The last residue of this target, a DUF493 domain-containing protein from Geovibrionaceae, is a leucine. It follows a tyrosine and a histidine on a strand, offering a binder a partly aromatic patch at the very end of the chain.

Target sequence: MSETMKELMEFPVIYTFKAMGTNDRKFVNDIKRVFDSKTIDSLIEKPSSKGTYISVSVTTEVADYEELQQIYMSIKNVAGLKYHL

Starting antibody Fv: VH: QVQLVESGGGVVQPGRSLRLSCAASGFLLNPLLMHWVRQAPGKGLEWVAVIDGFTEDTSYIESVKGRFTISRDNSKNTLYLQMNSLRVEDTAVYYCALLFPNPDEFHFNWGQGTLVTVSS VL: DVVMTQSPLSLAVTLGQPASISCRSTQSPEEFDDFNSFNWFQQRPGQSPRRLIYKENNRVSGVPDRFSGSESGTDFTLKISRVEAEDVGLYYCMQSFMGRVTFGQGTKVEIK

Predicted starting complex, target first:
Amino acid sequence: MSETMKELMEFPVIYTFKAMGTNDRKFVNDIKRVFDSKTIDSLIEKPSSKGTYISVSVTTEVADYEELQQIYMSIKNVAGLKYHL
Amino acid sequence: QVQLVESGGGVVQPGRSLRLSCAASGFLLNPLLMHWVRQAPGKGLEWVAVIDGFTEDTSYIESVKGRFTISRDNSKNTLYLQMNSLRVEDTAVYYCALLFPNPDEFHFNWGQGTLVTVSS
Amino acid sequence: DVVMTQSPLSLAVTLGQPASISCRSTQSPEEFDDFNSFNWFQQRPGQSPRRLIYKENNRVSGVPDRFSGSESGTDFTLKISRVEAEDVGLYYCMQSFMGRVTFGQGTKVEIK
């Protein structure tokens, strides 16, 4: 039997968004633009070993669940996105 | 401590429906990917379905498309699998599984499973 | 569409002897370490699966050091250096690639 659990979400939260897509400047810049209004704690770009793809990881404070969801929806709509985490 | 608890299994006749639930505890329900995996008696593990917890994009193994629907309710921290038009070959233990986006916890975490038996 | 082919499907091992299980993926290698991982799971009788190895050769904390994983191209191997009675059960490889998850058929390990 599972133990009594804490309520769902505690905000604000420091969160890391990961987006993978085509390795070009437009994709990377469009991902960065999703976060234009936010203070960025960390931004890491990591190309695949053959350079075909790139992973962009952005760490930032997220104020509430609605913001978290909207950021993911914005990332989903970036041209060149192949996958996100 | 992260825990996943599946429920809703049982014995049903072919053509009937069941809804499985997976209650998550010990973390915020913000995993991007939530999966159902099943294991038929004496058989191996088979991936069934996935949902993105934020965008609600879904995907299914071909044999269940049109019959199974994966969904979630973030307010209840719960993942669901609606199983319609059940067939004998759907008989299995069903596990829910999460893939966390945190790089150091990029692991597949499992529930304990719930048994679904489809027989006449 | 990824297919994972695991061999052998059944393995009878004498206590204290080594065991080796292999798994071959049809997925061409993709060099996305963040989004491509290969895992080994153990399922003891009556229990849910537990992870032994993640990202090809990393042992999960608490897994005995007699378990190890290795890879060469699309071929992956789980080794048990000295099989113990508690190692009886089913073993699965699993590949996660860009959110898709595929399992091998499983290998039943028994003590003979």
């Amino acid at each position: 039997m599972s133990e009594t659990m804490k309520e769902l979400m505690e905000f604000p939260v420091i969160y890391t968004f990961k987006a993978m897509g085509t390795n070009d400047r437009k994709f990377v810049n469009d991902i960065k633009r999703v976060f234009d209004s936010k203070t960025i704690d960390s931004l890491i770009e990591k190309p695949s070993s053959k350079g075909t793809y790139i992973s962009v990881s952005v760490t930032t404070e997220v104020a509430d669940y609605e913001e978290l969801q909207q950021i993911y929806m914005s990332i989903k709509n970036v041209a060149g996105l192949k996958y996100h985490l | 401590q992260v825990q996943l608890v599946e429920s809703g299994g049982g014995v049903v006749q072919p053509g009937r429906s069941l809804r499985l639930s997976c209650a998550a505890s010990g973390f915020l329900l913000n995993p991007l990917l939530m999966h159902w995996v099943r294991q038929a008696p004496g058989k191996g593990l088979e991936w069934v379905a996935v949902i993105d917890g934020f965008t609600e994009d879904t995907s299914y193994i071909e044999s269940v498309k049109g019959r199974f629907t994966i969904s979630r309710d973030n307010s209840k921290n719960t993942l669901y699998l609606q199983m319609n038009s059940l067939r004998v070959e759907d008989t299995a233990v069903y596990y829910c599984a999460l893939l966390f986006p945190n790089p150091d916890e990029f692991h597949f975490n499992w529930g304990q499973g719930t048994l679904v038996t489809v027989s006449s | 569409d990824v297919v994972m082919t695991q061999s052998p499907l059944s393995l009878a091992v004498t206590l204290g002897q080594p065991a080796s299980i292999s798994c071959r993926s049809t997925q061409s290698p993709e060099e996305f370490d963040d989004f491509n991982s290969f895992n080994w799971f153990q399922q003891r009788p009556g229990q849910s699966p537990r992870r032994l190895i993640y990202k090809e050769n990393n042992r999960v904390s608490g897994v005995p050091d007699r378990f190890s994983g290795s890879e060469s191209g699309t071929d992956f191997t789980l080794k048990i250096s000295r099989v113990e009675a508690e190692d009886v059960g089913l073993y699965y490889c699993m590949q996660s690639f860009m959110g898709r998850v595929t399992f091998g058929q499983g290998t039943k390990v028994e003590i003979k």

All structures and effects on binding here are computed estimates, untested by experiment. HC and LC mark the binder's heavy and light chains, each numbered sequentially; residues without a chain label belong to the target.

At the start, both chains pack against Leu85, the HC reaches the helix bearing Tyr72 and Lys76, and the LC covers Met20 and Lys46. Each variant is built on the incumbent, the best design so far.

## Variant 1: HC 32, 52, 57 and LC 35

When HC L32M, D52I and D57K and LC F35L are introduced, predicted binding holds about steady. HC Ile52 trades a hydrogen bond to His84 for packing on Tyr83 and His84, while LC Leu35 still covers Met20, Tyr83 and Leu85. HC Met32 loses Tyr72 and Leu85, and reversing the charge at HC 57 breaks the Lys76 salt bridge. Gains and losses may cancel, and the starting design stays.

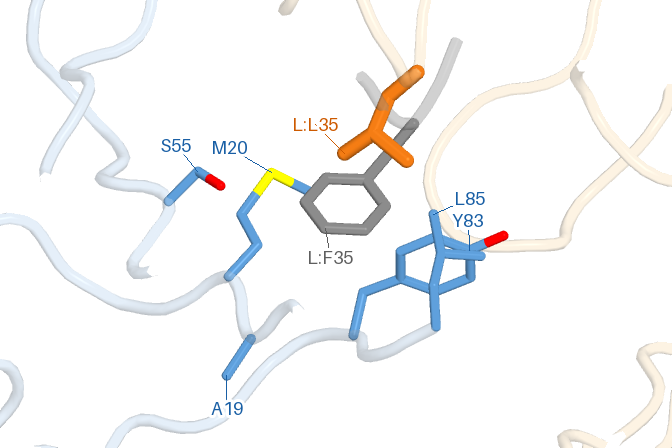
LC F35L beside Met20, Tyr83 and Leu85, with the old side chain gray, the new one orange and target residues blue. Only one of the repeated predictions is pictured each time, with dashes for its possible hydrogen bonds; the description keeps to bonds found in a majority of the models.

## Variant 2: HC 28, 52, 55 and 103

With HC L28T, D52H, T55S and P103D, the binder is expected to associate more readily. In CDR-H2, the ring of HC His52 packs against Tyr72, His84 and Leu85, a surface that plausibly suits it better than aspartate. HC Ser55 meets Tyr72 and hydrogen-bonds to His84 and, through its backbone, Lys76. The other new residues make little contact, though credit cannot be separated. All four are carried forward.

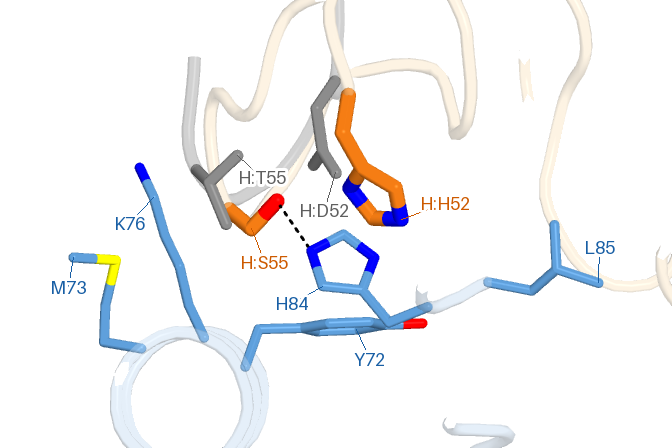
HC T55S and D52H among Tyr72, Lys76, His84 and Leu85.

## Variant 3: LC 61 and 99

Per the model, LC S61G with G99D probably lowers affinity. LC 61 is off the interface. LC Asp99, in CDR-L3, keeps its backbone bond to Tyr83 and adds packing, but the binder shifts and HC Ser55 loses Tyr72 and His84. That distant loss may outweigh the local gain, and the pair is dropped.

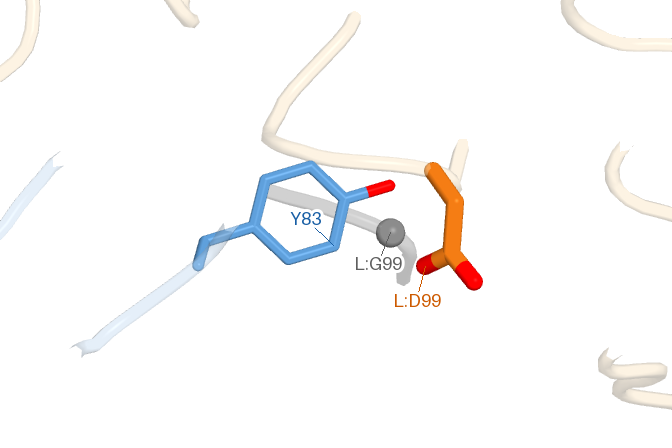
LC G99D next to Tyr83.

## Variant 4: HC 100 and LC 31

In the modeled complex, HC F100W with LC E31L binds about as favorably as the incumbent. Neither ring at HC 100 steadily touches the target. LC Leu31 bonds to Ser49 through its backbone, which needs no particular side chain, while CDR-L3 loses contacts with Tyr83. The incumbent stays.

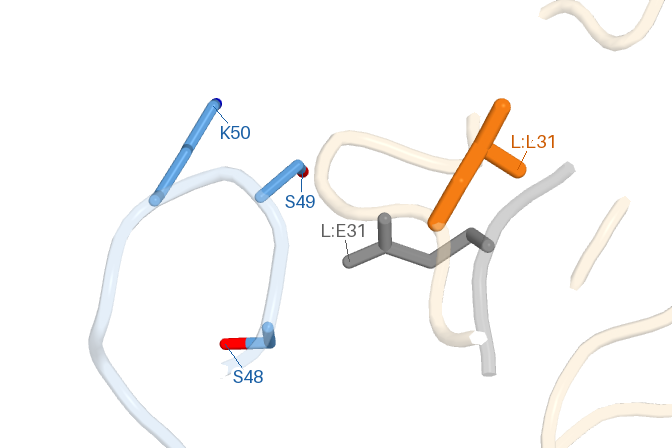
LC E31L beside Ser48, Ser49 and Lys50.

## Variant 5: HC 33, 55, 100 and LC 33

Introducing HC L33N, S55N and F100Y and LC D33Q makes predicted binding decline sharply. The complex cannot be placed reliably, so the new contacts are unknown. Replacing the hydrogen-bonding HC Ser55, or the charge that pairs LC Asp33 with Lys46, could contribute. None is kept.

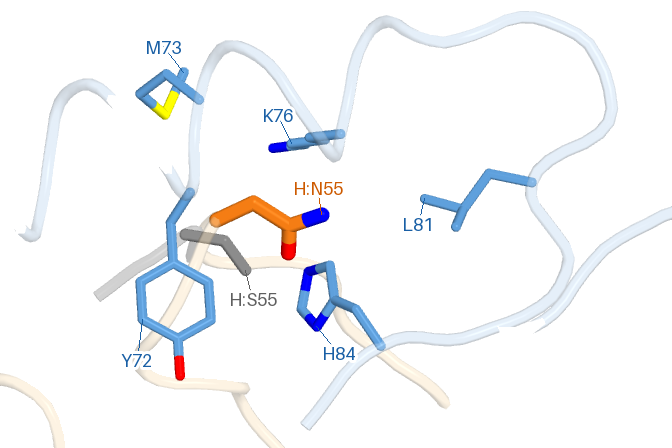
HC S55N, laid onto the earlier design's pose, near Tyr72, Lys76 and His84.

## Variant 6: HC 31 and LC 33

The variant carrying HC P31T and LC D33E is predicted to associate more readily. LC Glu33, in CDR-L1, preserves the Lys46 salt bridge with a longer reach. HC 31 makes no steady contact either way, but the pose shifts and HC Asn30 gains Tyr65. Extra reach or a freer CDR-H1 might explain the gain. Both join the incumbent.

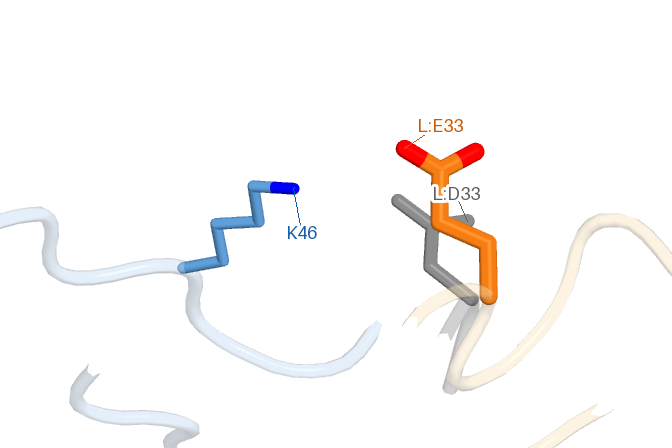
LC D33E with Lys46.

## Variant 7: HC 26 and 54

HC G26D with F54Y probably leaves modeled affinity little changed. HC Asp26 now packs on Leu8. HC Tyr54 loses Met9 but stays against Tyr65, Leu68 and Tyr72, suggesting that either aromatic ring suits this helical face. The incumbent is retained.

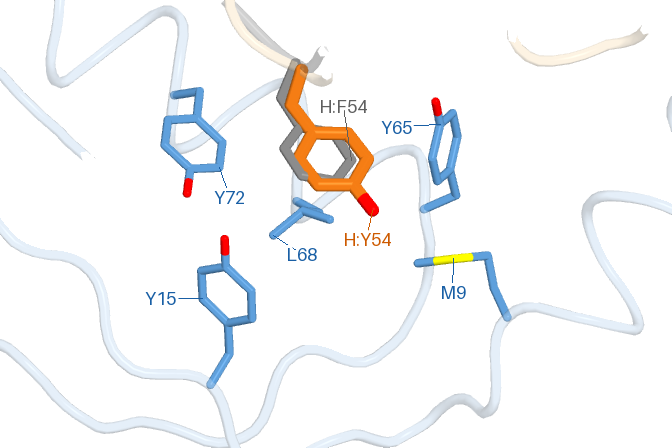
HC F54Y among Met9, Tyr65, Leu68 and Tyr72.

## Variant 8: HC 101 and LC 35

In the computed complex, HC P101F with LC F35I binds far less favorably. LC Phe35 spans Lys18, Ala19, Met20, Tyr83 and Leu85, whereas isoleucine only grazes Leu85, and HC Phe101 finds no steady partner. Since leucine was tolerated at LC 35 in variant 1, isoleucine's branching near the backbone, or the CDR-H3 substitution, may matter more than losing the ring. Both are discarded.

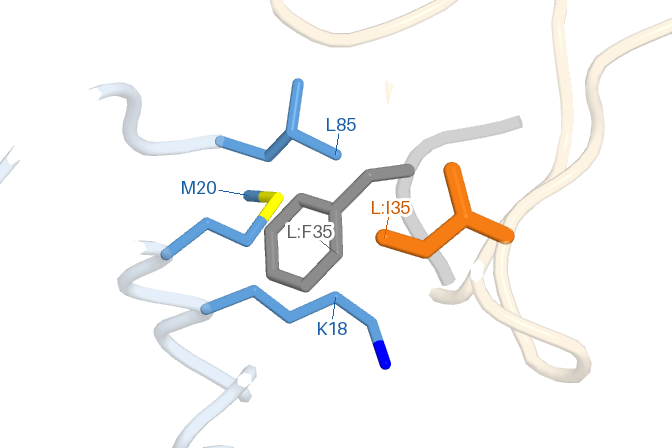
LC F35I near Lys18, Met20 and Leu85, with the old binder laid onto the new pose.

## Variant 9: HC 28, 29, 52 and 55

When HC T28I, L29W, H52E and S55G enter together, predicted binding falls steeply. None of the new residues steadily touches the target. Removing both the histidine ring and the serine hydroxyl plausibly releases CDR-H2 from Tyr72, Lys76 and His84, although the CDR-H1 substitutions may contribute. The incumbent stays.

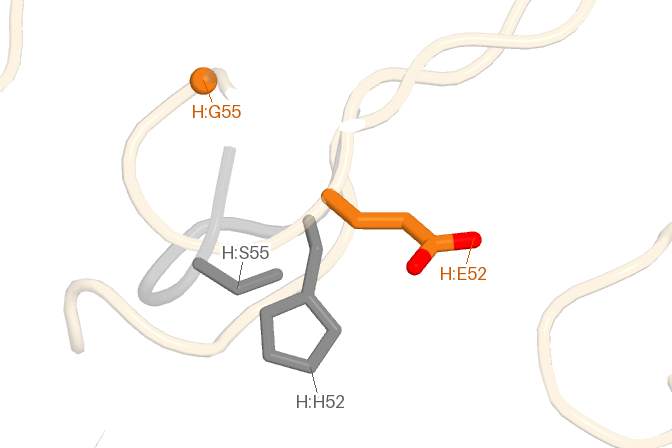
HC S55G and H52E, with the old binder laid onto the new pose and no target residue close enough to draw.

## Variant 10: HC 107 and LC 99

With HC H107Y and LC G99W, the binder is expected to associate less readily. HC 107 loses its light touch on Glu3 and Thr4. LC Trp99 exchanges the backbone bond to Tyr83 for bonding and packing with His84. Together with variant 3, this hints that glycine fits best here. Neither substitution is kept.

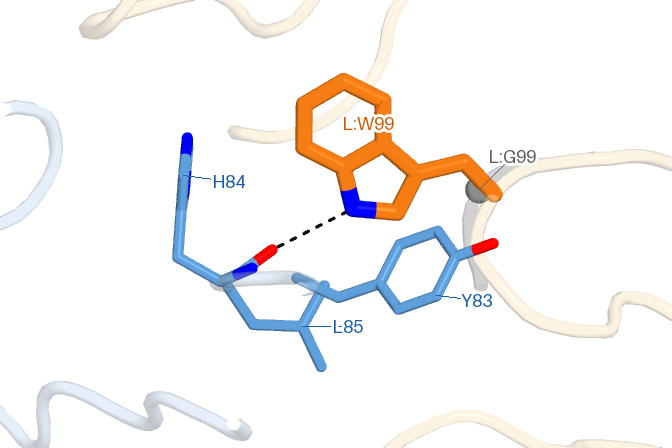
LC G99W beside Tyr83, His84 and Leu85.

## Variant 11: HC 30 and 53

Per the model, HC N30G with G53V probably boosts affinity. HC Gly30 gives up Tyr65, and HC Val53 only brushes Met5 and Tyr65. The benefit seems indirect: the binder settles differently, bringing HC Phe54 onto Met5 and HC Pro101 onto Leu85. This becomes the incumbent.

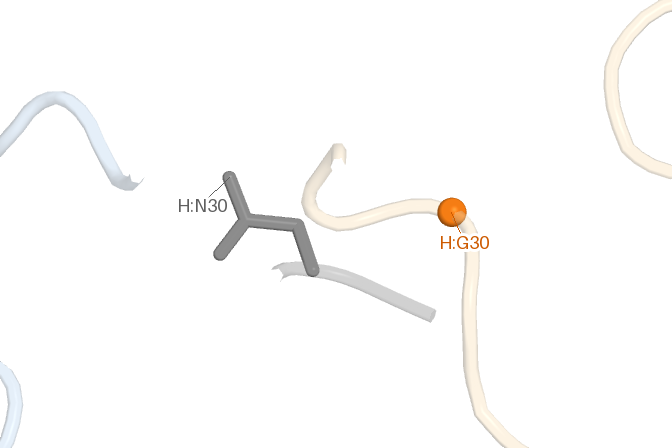
HC N30G, with the old binder laid onto the new pose and no target residue within drawing range.

## Variant 12: HC 27, 29, 33 and 55

The modeled variant with HC F27L, L29E, L33V and S55L binds far less favorably. CDR-H1 loses packing on Leu8, Met9, Val13 and Leu85, nonpolar partners that smaller or charged side chains presumably cover poorly. HC Leu55 packs on Tyr72, Met73 and His84 but lacks the serine's hydrogen bonds. The set is dropped.

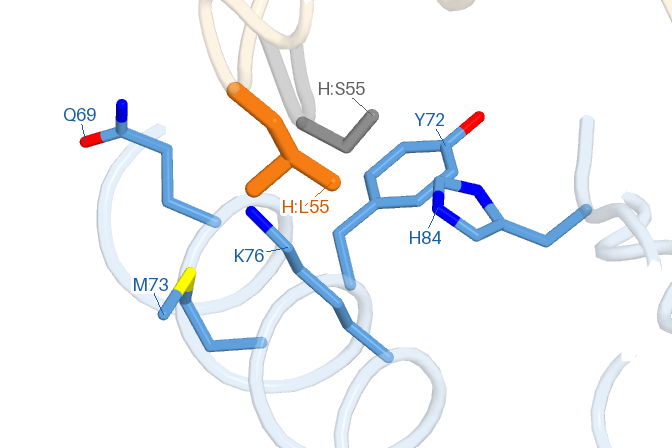
HC S55L among Tyr72, Met73, Lys76 and His84.

## Variant 13: HC 58 and LC 34

Adding HC T58I and LC D34E makes predicted binding decline sharply. LC Asp34 forms salt bridges with Lys18 and Lys46; glutamate, despite the same charge, instead hydrogen-bonds to Ser55 of the target. HC 58 makes no steady contact, yet neighboring CDR-H2 loses some packing, so either substitution could be responsible. The incumbent stays.

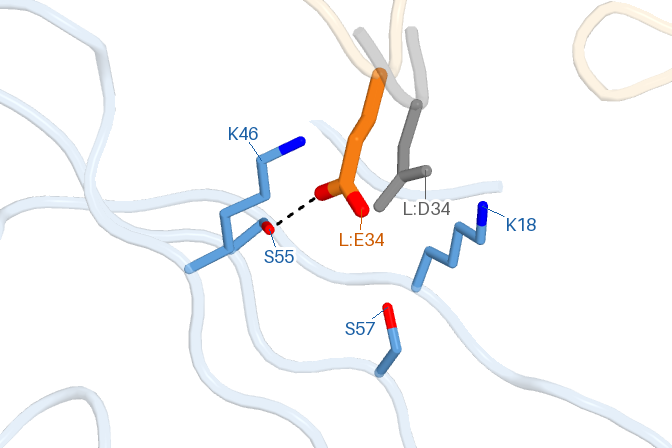
LC D34E near target Lys18, Lys46 and Ser55.

## Variant 14: HC 29 and LC 34

Pairing HC L29F with LC D34E gives a binder expected to associate less readily. LC Glu34 keeps Lys46 here but misses Lys18. HC Phe29 swaps packing on Met9 and Val13 for a backbone bond to Tyr65, and HC Phe27 leaves Met5 and Leu8, perhaps displaced by the added bulk. The pair is set aside.

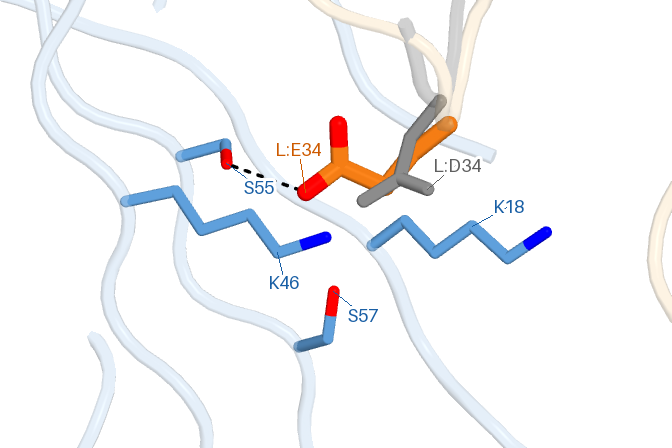
LC D34E with target Lys18, Lys46, Ser55 and Ser57.

## Variant 15: HC 29 and LC 34

HC L29S with LC D34E probably leaves computed affinity about the same. HC Ser29 loses Met9 and Val13, so that packing appears dispensable. LC Glu34 pairs with Lys18 and bonds to target Ser55. Its differing outcomes suggest that glutamate is tolerable here and that the accompanying substitution matters. The incumbent is retained.

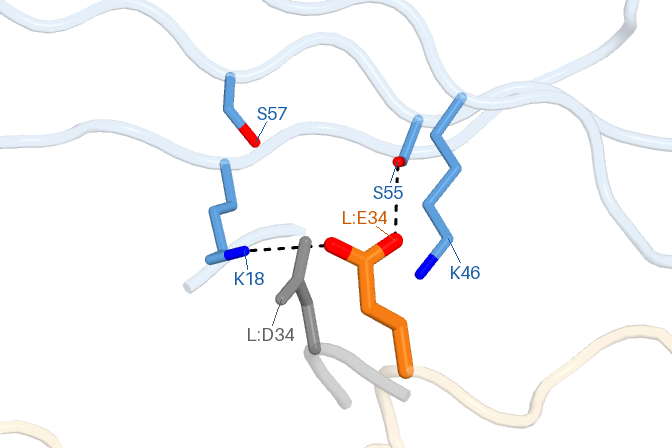
LC D34E among target Lys18, Lys46 and Ser55.

## Variant 16: HC 55 and LC 31

In the modeled complex, HC S55D with LC E31Q binds far less favorably. LC Gln31 stays on Ser49. HC Asp55 still reaches Lys76 and His84 but loses Tyr72 and the backbone bond to Lys76, while HC Asp57 loses its bond to His84. Neighboring negative charges may disturb this network. Neither is kept.

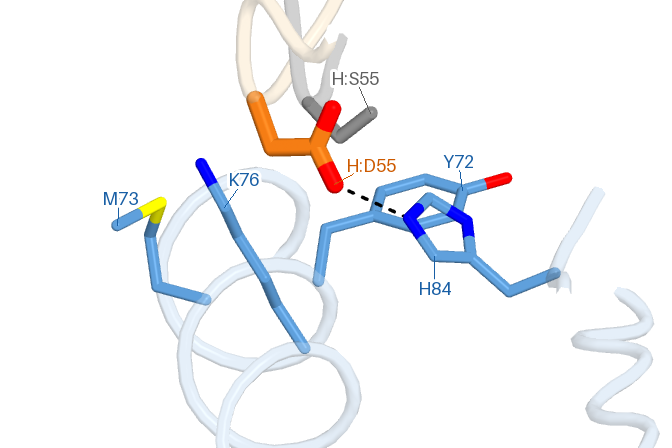
HC S55D beside Tyr72, Lys76 and His84.

## Variant 17: HC 26 and 33

When HC G26V and L33N are introduced, predicted binding drops markedly. Polar HC Asn33 abandons the leucine's packing on Leu85, and HC Val26 merely grazes Leu8. HC Phe27 and Phe54 also lose Met5. As in variants 5 and 12, replacing HC Leu33 accompanies a large loss, though never in isolation. The incumbent stays.

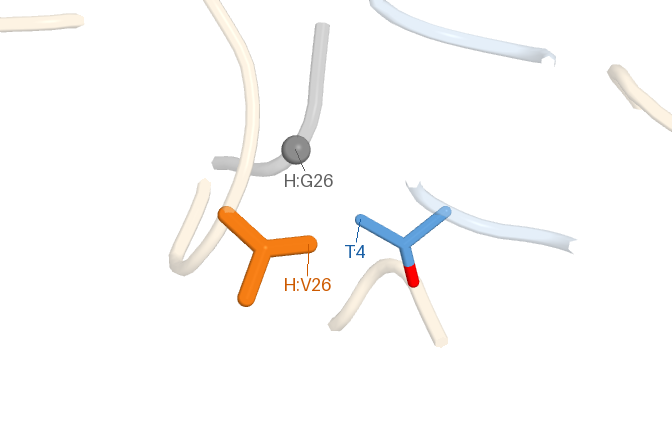
HC G26V near Thr4, with the old binder laid onto the new pose.

## What the predictions favor

The best design is variant 11, predicted to bind far better than the start. It carries HC L28T, N30G, P31T, D52H, G53V, T55S and P103D, plus LC D33E.

Final sequence: VH: QVQLVESGGGVVQPGRSLRLSCAASGFTLGTLLMHWVRQAPGKGLEWVAVIHVFSEDTSYIESVKGRFTISRDNSKNTLYLQMNSLRVEDTAVYYCALLFPNDDEFHFNWGQGTLVTVSS VL: DVVMTQSPLSLAVTLGQPASISCRSTQSPEEFEDFNSFNWFQQRPGQSPRRLIYKENNRVSGVPDRFSGSESGTDFTLKISRVEAEDVGLYYCMQSFMGRVTFGQGTKVEIK

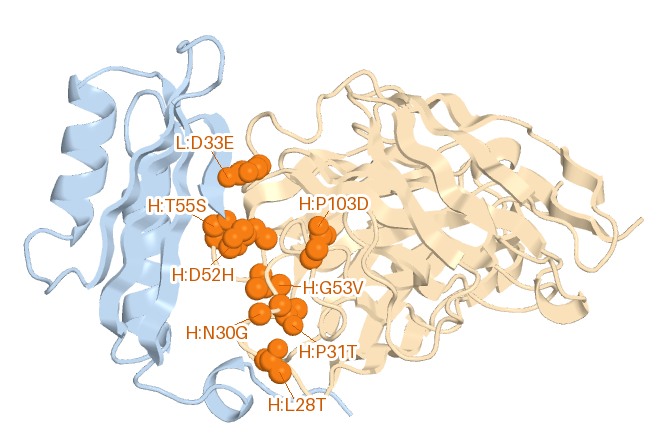
The final complex, with the target pale blue, the binder pale orange and side chains that differ from the start as orange spheres.

Because substitutions come in groups, preferences at single positions remain inferences. The predictions favor nonpolar cover for Leu85 from HC Leu32, Leu33 and Pro101 and from LC Phe35, which also spans Met20 and Tyr83. Aromatic rings at HC 27 and 54 suit the helical surfaces around Met5, Met9 and Tyr72. Near Tyr72, Lys76 and His84, the favored pairing is histidine at HC 52 with a small hydroxyl side chain at HC 55, best of all serine. Acids at HC 57, LC 33 and LC 34 complement Lys76, Lys46 and Lys18.

The models argue against shrinking HC Leu33 or making it polar, giving LC Gly99 a side chain, placing isoleucine at LC 35, or replacing HC Ser55 with glycine, leucine, asparagine or aspartate.